Editing a minibinder against a gamma-butyrobetaine hydroxylase-like domain

The target is a gamma-butyrobetaine hydroxylase-like N-terminal domain-containing protein from Pentapetalae, possibly just one domain of it. Its binding site spans helices, strands and loops, and faces two helices of an 88-residue minibinder.

Target sequence: MSEFLRIHSPAVDAKVRSIAGEKVISGRRHVGIMSAEPVGNYGVRIVFDDLHNTGIYSWDYLYHLGSNKFSLMRNYIKTLNKYGLKRDPPRRK

Starting binder: MDDDDEFEEFIQILKLLIKLYKRIKAAIRAAARRAGSPEDRRRARELKISMRGAERVLLLYAEMLAELFPDDPEARRLVDEMARAIRS

Co-folded model of the target and the binder:
């Protein structure tokens, strides 16, 4: 679920590459949630241990993610395979 | 490894959502105790909208957890905690 929330973050990460008009995030299989804070009363900001901290998840967006989790994850895996990318992070540099 | 990862992720998210839902309900009760100003009444209405959104998310995620891990004691405990929070 932490990977799932991370790869579907509503915030653009400067390091995310666009490939053929698709935003593709990889190597996040083991990402964890460091913290979450309410944003007003409409959602939460989630801080991940890869230091991505700009995603604000509304209640409606969380509902969308949960109700479509399996199709969204299936499509994500298909996209990774299409571009030769992996969920697992690369080995230590 | 995938089953263990999925369980831990659901538990982590559900605990977060329950905590936030309880915070919203507590804020509604606090606003009701202070009711007197139009600002307090507006805030209470906004909080109730957020509460309904959060409740719907909680129900969905708890149902998924119960279906995936029906016999797990911690999953059962969290589903019960959510039901209590909604009823309170």
């Amino acid at each position: 679920m932490s990977e799932f929330l991370r790869i579907h973050s509503p915030a653009v990460d400067a390091k995310v590459r666009s490939i053929a008009g698709e935003k593709v995030i990889s190597g996040r299989r083991h990402v964890g949630i460091m913290s979450a804070e309410p944003v007003g009363n409409y959602g939460v900001r989630i801080v991940f241990d890869d230091l991505h901290n700009t995603g604000i998840y509304s209640w409606d967006y969380l509902y969308h993610l949960g109700s479509n989790k399996f199709s969204l994850m299936r499509n994500y895996i298909k996209t990774l395979n299409k571009y030769g990318l992996k969920r697992d992070p690369p080995r230590r540099k | 490894m995938d089953d263990d990862d999925e369980f831990e992720e659901f538990i982590q998210i559900l605990k977060l959502l329950i905590k936030l839902y309880k915070r919203i309900k507590a804020a509604i009760r606090a606003a009701a105790r202070r009711a007197g100003s139009p600002e307090d009444r507006r805030r209470a209405r906004e909080l109730k909208i957020s509460m309904r959104g959060a409740e719907r998310v909680l129900l969905l995620y708890a149902e998924m957890l119960a279906e995936l891990f029906p016999d797990d004691p911690e999953a059962r405990r969290l589903v019960d905690e959510m039901a209590r929070a909604i009823r309170s």

On the target, W59, L62 and Y63 form a hydrophobic helical surface, residues 36–44 turn through N41, and the N-terminal residues, R29 and K69 offer polar partners. Every structure and binding outcome here comes from computation, with nothing measured. Each mutant is compared with its parent, the best design so far, and edits carry forward only when the mutant replaces that parent.

1. Q: What does L to F at position 60 do?

A: Computed binding goes down. On the binder's second helix, F60 meets the same target residues as leucine: Y63, G66 and S67. However, the binder shifts, and its L17 and Y61 lose their packing on target W59 and L62, respectively. The ring may be too bulky to fit without disturbing other contacts.

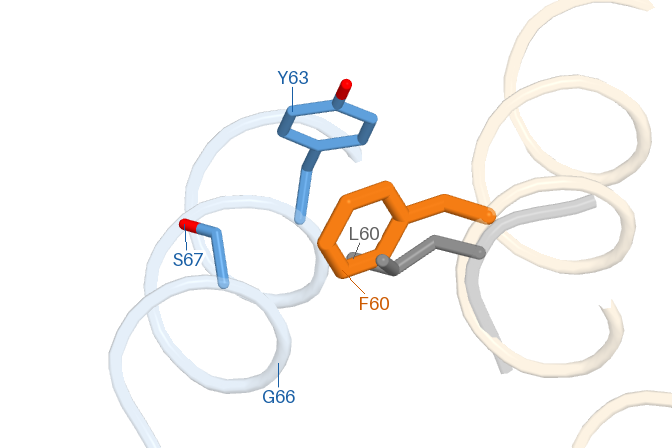
L to F at position 60, with the old side chain gray, the new one orange, and target Y63, G66 and S67 blue. The close-ups each come from a single predicted structure, whose polar contacts are dashed; the discussion ignores those that don't recur across predictions.

2. Q: What follows from M to L at position 1 with L to E at position 17?

A: The mutant comes out far behind in the prediction, with no reliable placement on the target. In the parent, binder M1 only grazes target H30, while L17 on the first helix rests against target W59. A charge on that hydrophobic surface is the likelier cause, though the edits are not separated.

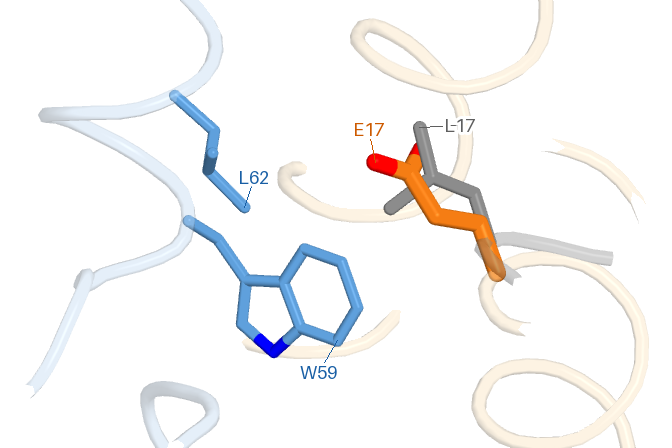
L to E at position 17, with target W59 and L62.

3. Q: How does L to A at position 47 fare?

A: Computed binding is essentially unchanged, and the parent stays. Leucine leans on target N41, which alanine hardly reaches, so this contact seems dispensable.

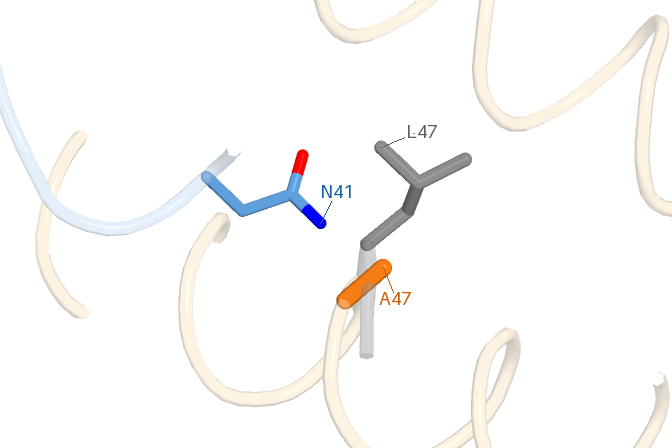
L to A at position 47, with target N41.

4. Q: What about L to W at position 17?

A: It scores below the parent. The side chain moves from target W59 to L62, and binder Y61 loses its own packing on L62. The large indole may be competing with a neighbour for the same surface.

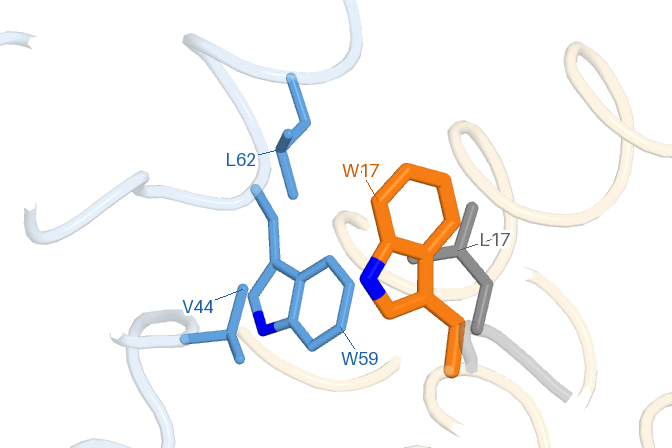
L to W at position 17, with target V44, W59 and L62.

5. Q: What happens with Q to M at position 12 and V to M at position 57?

A: The pair is predicted to diminish binding sharply, and no dependable complex emerges. Binder Q12 has no regular partner in the parent, whereas V57 nestles among target W59, L62 and Y63. A longer methionine plausibly overfills that spot, but either edit could contribute.

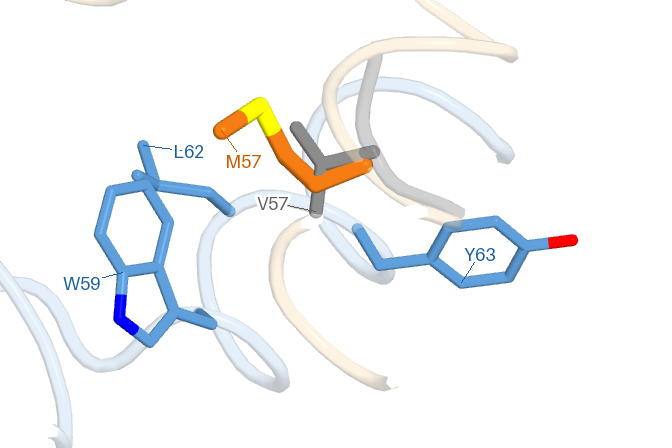
V to M at position 57, with target W59, L62 and Y63.

6. Q: What do F to Y at position 10 and E to D at position 46 do?

A: The mutant comes out ahead in the prediction and becomes the parent. The ring at position 10 moves from target M1 to K69. The shorter D46 hydrogen-bonds to target N41, where glutamate has no lasting contact. The binder also resettles: its D5 forms a salt bridge with target R29, and its E9 engages target K69 and the F4 backbone. These polar links may explain the gain, which belongs to the pair jointly.

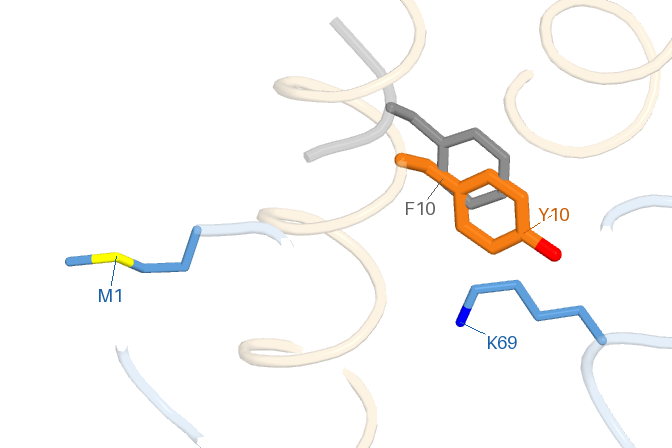
F to Y at position 10, with target M1 and K69.

7. Q: How do D to Q at position 5 and I to N at position 49 fare?

A: Computed binding drops. Neutral Q5 cannot keep the salt bridge to target R29, and N49 gives up isoleucine's contact with target N41. The binder moves, and its E9 loses its bonds to target F4 and K69. Any of these losses could matter.

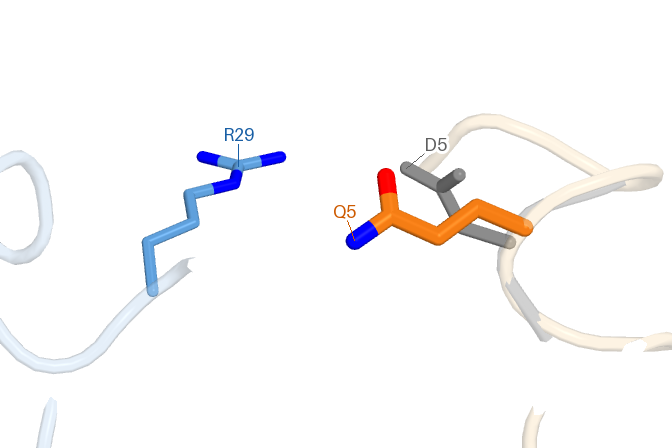
D to Q at position 5, with target R29 and the old binder overlaid on the new pose.

8. Q: What is the effect of A to F at position 54?

A: It is predicted to diminish binding. Both side chains touch target W59, but binder E9 loses its bonds to target F4 and K69, and binder D46 its packing on target N41. Extra bulk at the centre may loosen the edges.

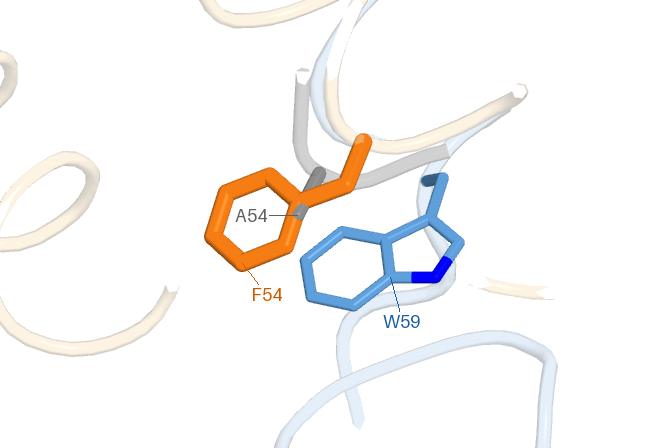
A to F at position 54, with target W59.

9. Q: What about Q to V at position 12 with I to Y at position 49?

A: This mutant scores below the parent. Binder Q12, which now lies against target M1, gives way to a valine that just brushes target I33. Y49 fails to keep isoleucine's contact with target N41. Both edits remove packing, so their shares are unclear.

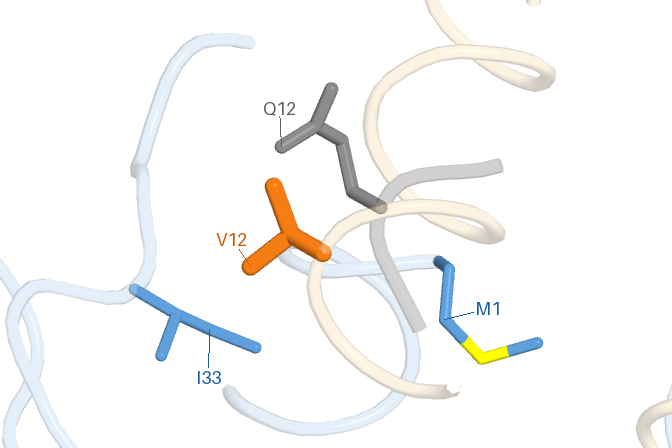
Q to V at position 12, with target M1 and I33.

10. Q: What does L to T at position 16 do?

A: Computed binding goes up, and T16 joins the parent. Both residues contact target I33, but binder Q12 now also reaches I33 and hydrogen-bonds to the target's S2 backbone. The smaller threonine may make room for this neighbour, one helical turn away.

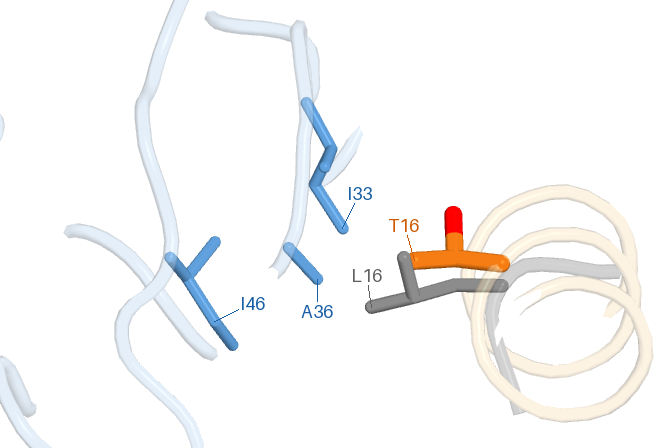
L to T at position 16, with target I33, A36 and I46.

11. Q: What follows from S to N at position 50?

A: The edit is predicted to boost binding and is carried forward. Serine touches target N41 and hydrogen-bonds to target W59. Asparagine keeps both partners and adds hydrogen bonds to the target backbone at V39, G40 and G43, plus a main-chain bond with N41. Its longer amide, both donor and acceptor, seems well matched to this turn, apparently outweighing the hydrogen bond that binder D46 loses to target N41.

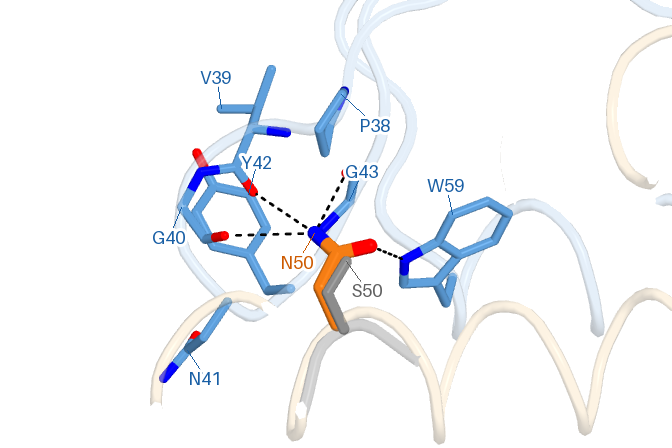
S to N at position 50, with target P38 through G43 and W59.

12. Q: How do A to S at position 54 and L to A at position 58 fare?

A: They come out behind in the prediction. S54 still touches target W59, and position 58 has no stable target contact either way. Elsewhere, binder L17 loses target W59. A hydroxyl may suit that surface poorly, or trimming L58 may weaken the binder's own packing.

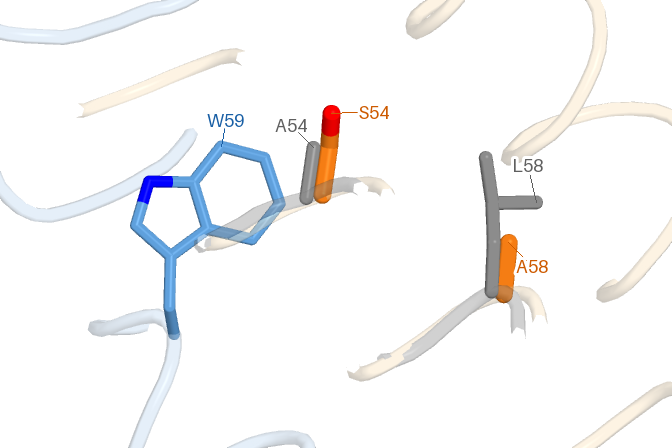
A to S at position 54 and L to A at position 58, with target W59.

13. Q: What happens with D to E at position 46 and G to M at position 53?

A: Computed binding falls steeply. E46 loses aspartate's contact with target N41. Glycine only skims target W59, while M53 presses on both W59 and D60. The binder shifts, breaking its D5 salt bridge to target R29. Methionine may act as a wedge, although its effect is not isolated.

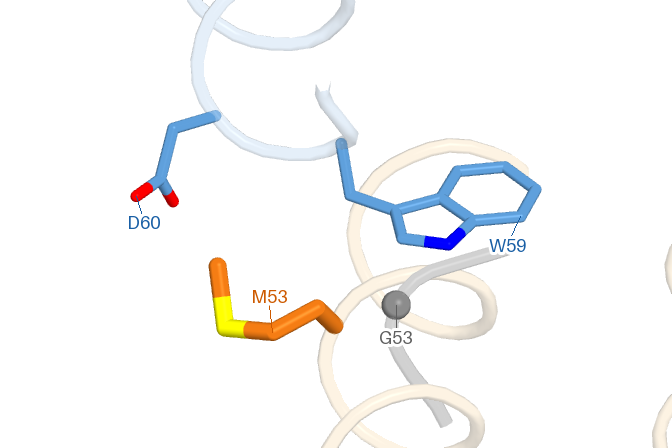
G to M at position 53, with target W59 and D60.

14. Q: What does A to S at position 54 do alone?

A: It scores below the parent, so this edit is unfavourable even with L58 intact. Contact with target W59 persists, but binder N50 loses its main-chain bond to target N41. Together with the phenylalanine result, this suggests that position 54 needs to be both small and nonpolar.

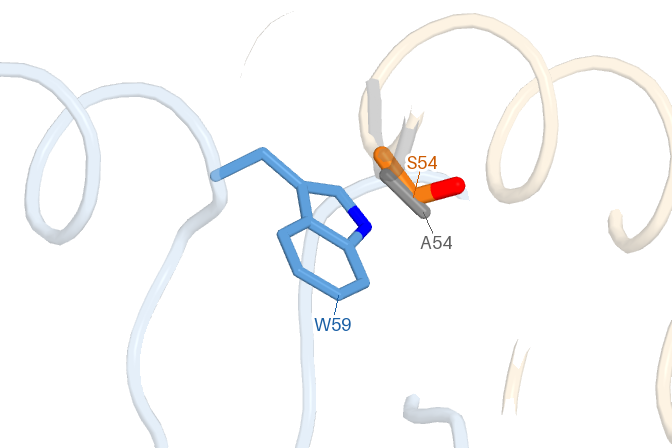
A to S at position 54, with target W59.

15. Q: What about D to P at position 5 with E to K at position 9?

A: The mutant lands far behind in the prediction. P5 loses the salt bridge to target R29. Binder E9 pairs with target K69 and hydrogen-bonds to the target backbone at E3 and F4, whereas K9 merely grazes target S2. Removing both acids probably releases this end of the helix, and lysine may also be repelled by K69.

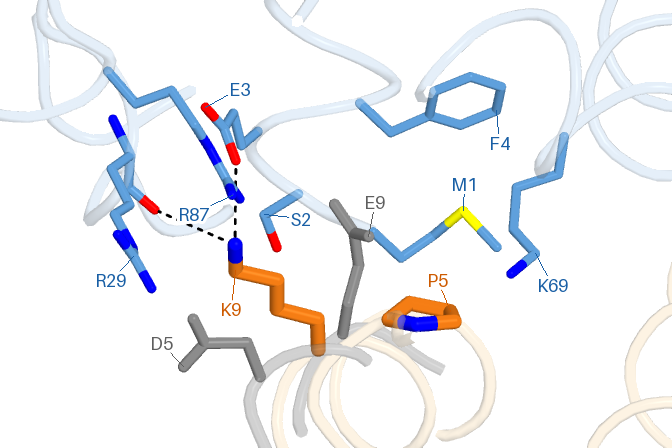
E to K at position 9 and D to P at position 5, with target M1 through F4, R29, K69 and R87.

16. Q: What do E to H at position 9 and D to Q at position 46 do?

A: They are predicted to diminish binding greatly. H9 rests against target F4 and K69 but makes neither glutamate's hydrogen bonds nor its salt bridge. Q46 retains target N41 and adds G40. The lost polar bonds at position 9 are thus the likelier cause, though the edits come together.

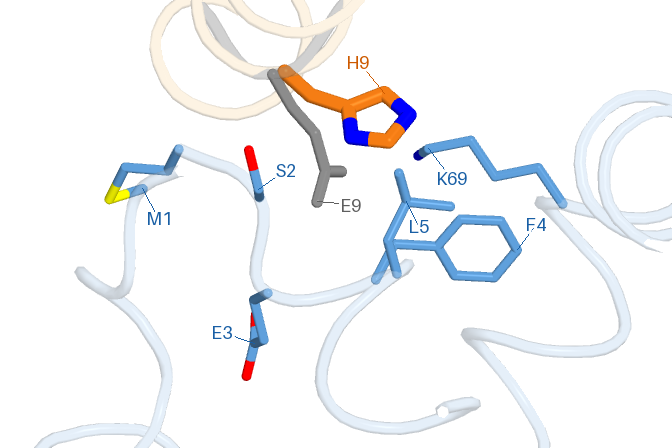
E to H at position 9, with target M1 through L5 and K69.

The best design overall is mutant 11, which comes out far ahead of the start in the prediction and has a confidently modelled interface. It carries F to Y at position 10, L to T at position 16, E to D at position 46 and S to N at position 50.

Final binder: MDDDDEFEEYIQILKTLIKLYKRIKAAIRAAARRAGSPEDRRRARDLKINMRGAERVLLLYAEMLAELFPDDPEARRLVDEMARAIRS

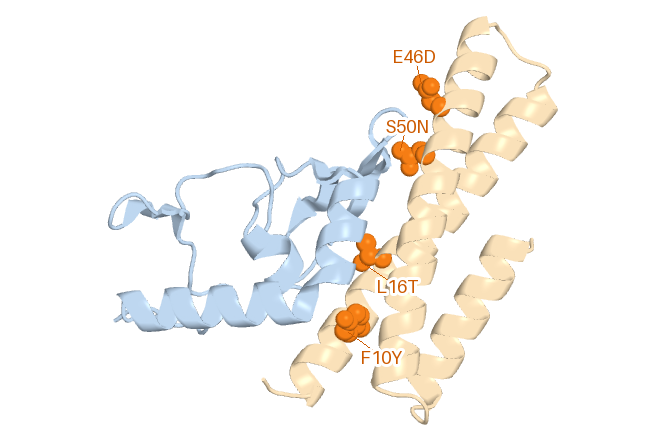
The whole final complex, with the target pale blue, the binder pale orange, and side chains that differ from the start as orange spheres.

The predictions favour a snug nonpolar centre, with binder L17, L20, A54 and V57 around target W59, and binder L60 against target Y63. At one edge, they favour an asparagine at position 50 that bonds to the backbone of the target's turn. At the other, they favour acids at positions 5 and 9 facing target R29 and K69, although that evidence comes from paired edits. A compact T16 beside binder Q12 is preferred near target I33, and binder Y10 and D46 are supported as a pair.

The predictions disfavour large rings at positions 17, 54 and 60, and serine at 54. Paired edits also caution against a charge at 17, methionine at 53 or 57, and giving up the polar bonds of E9 for packing alone.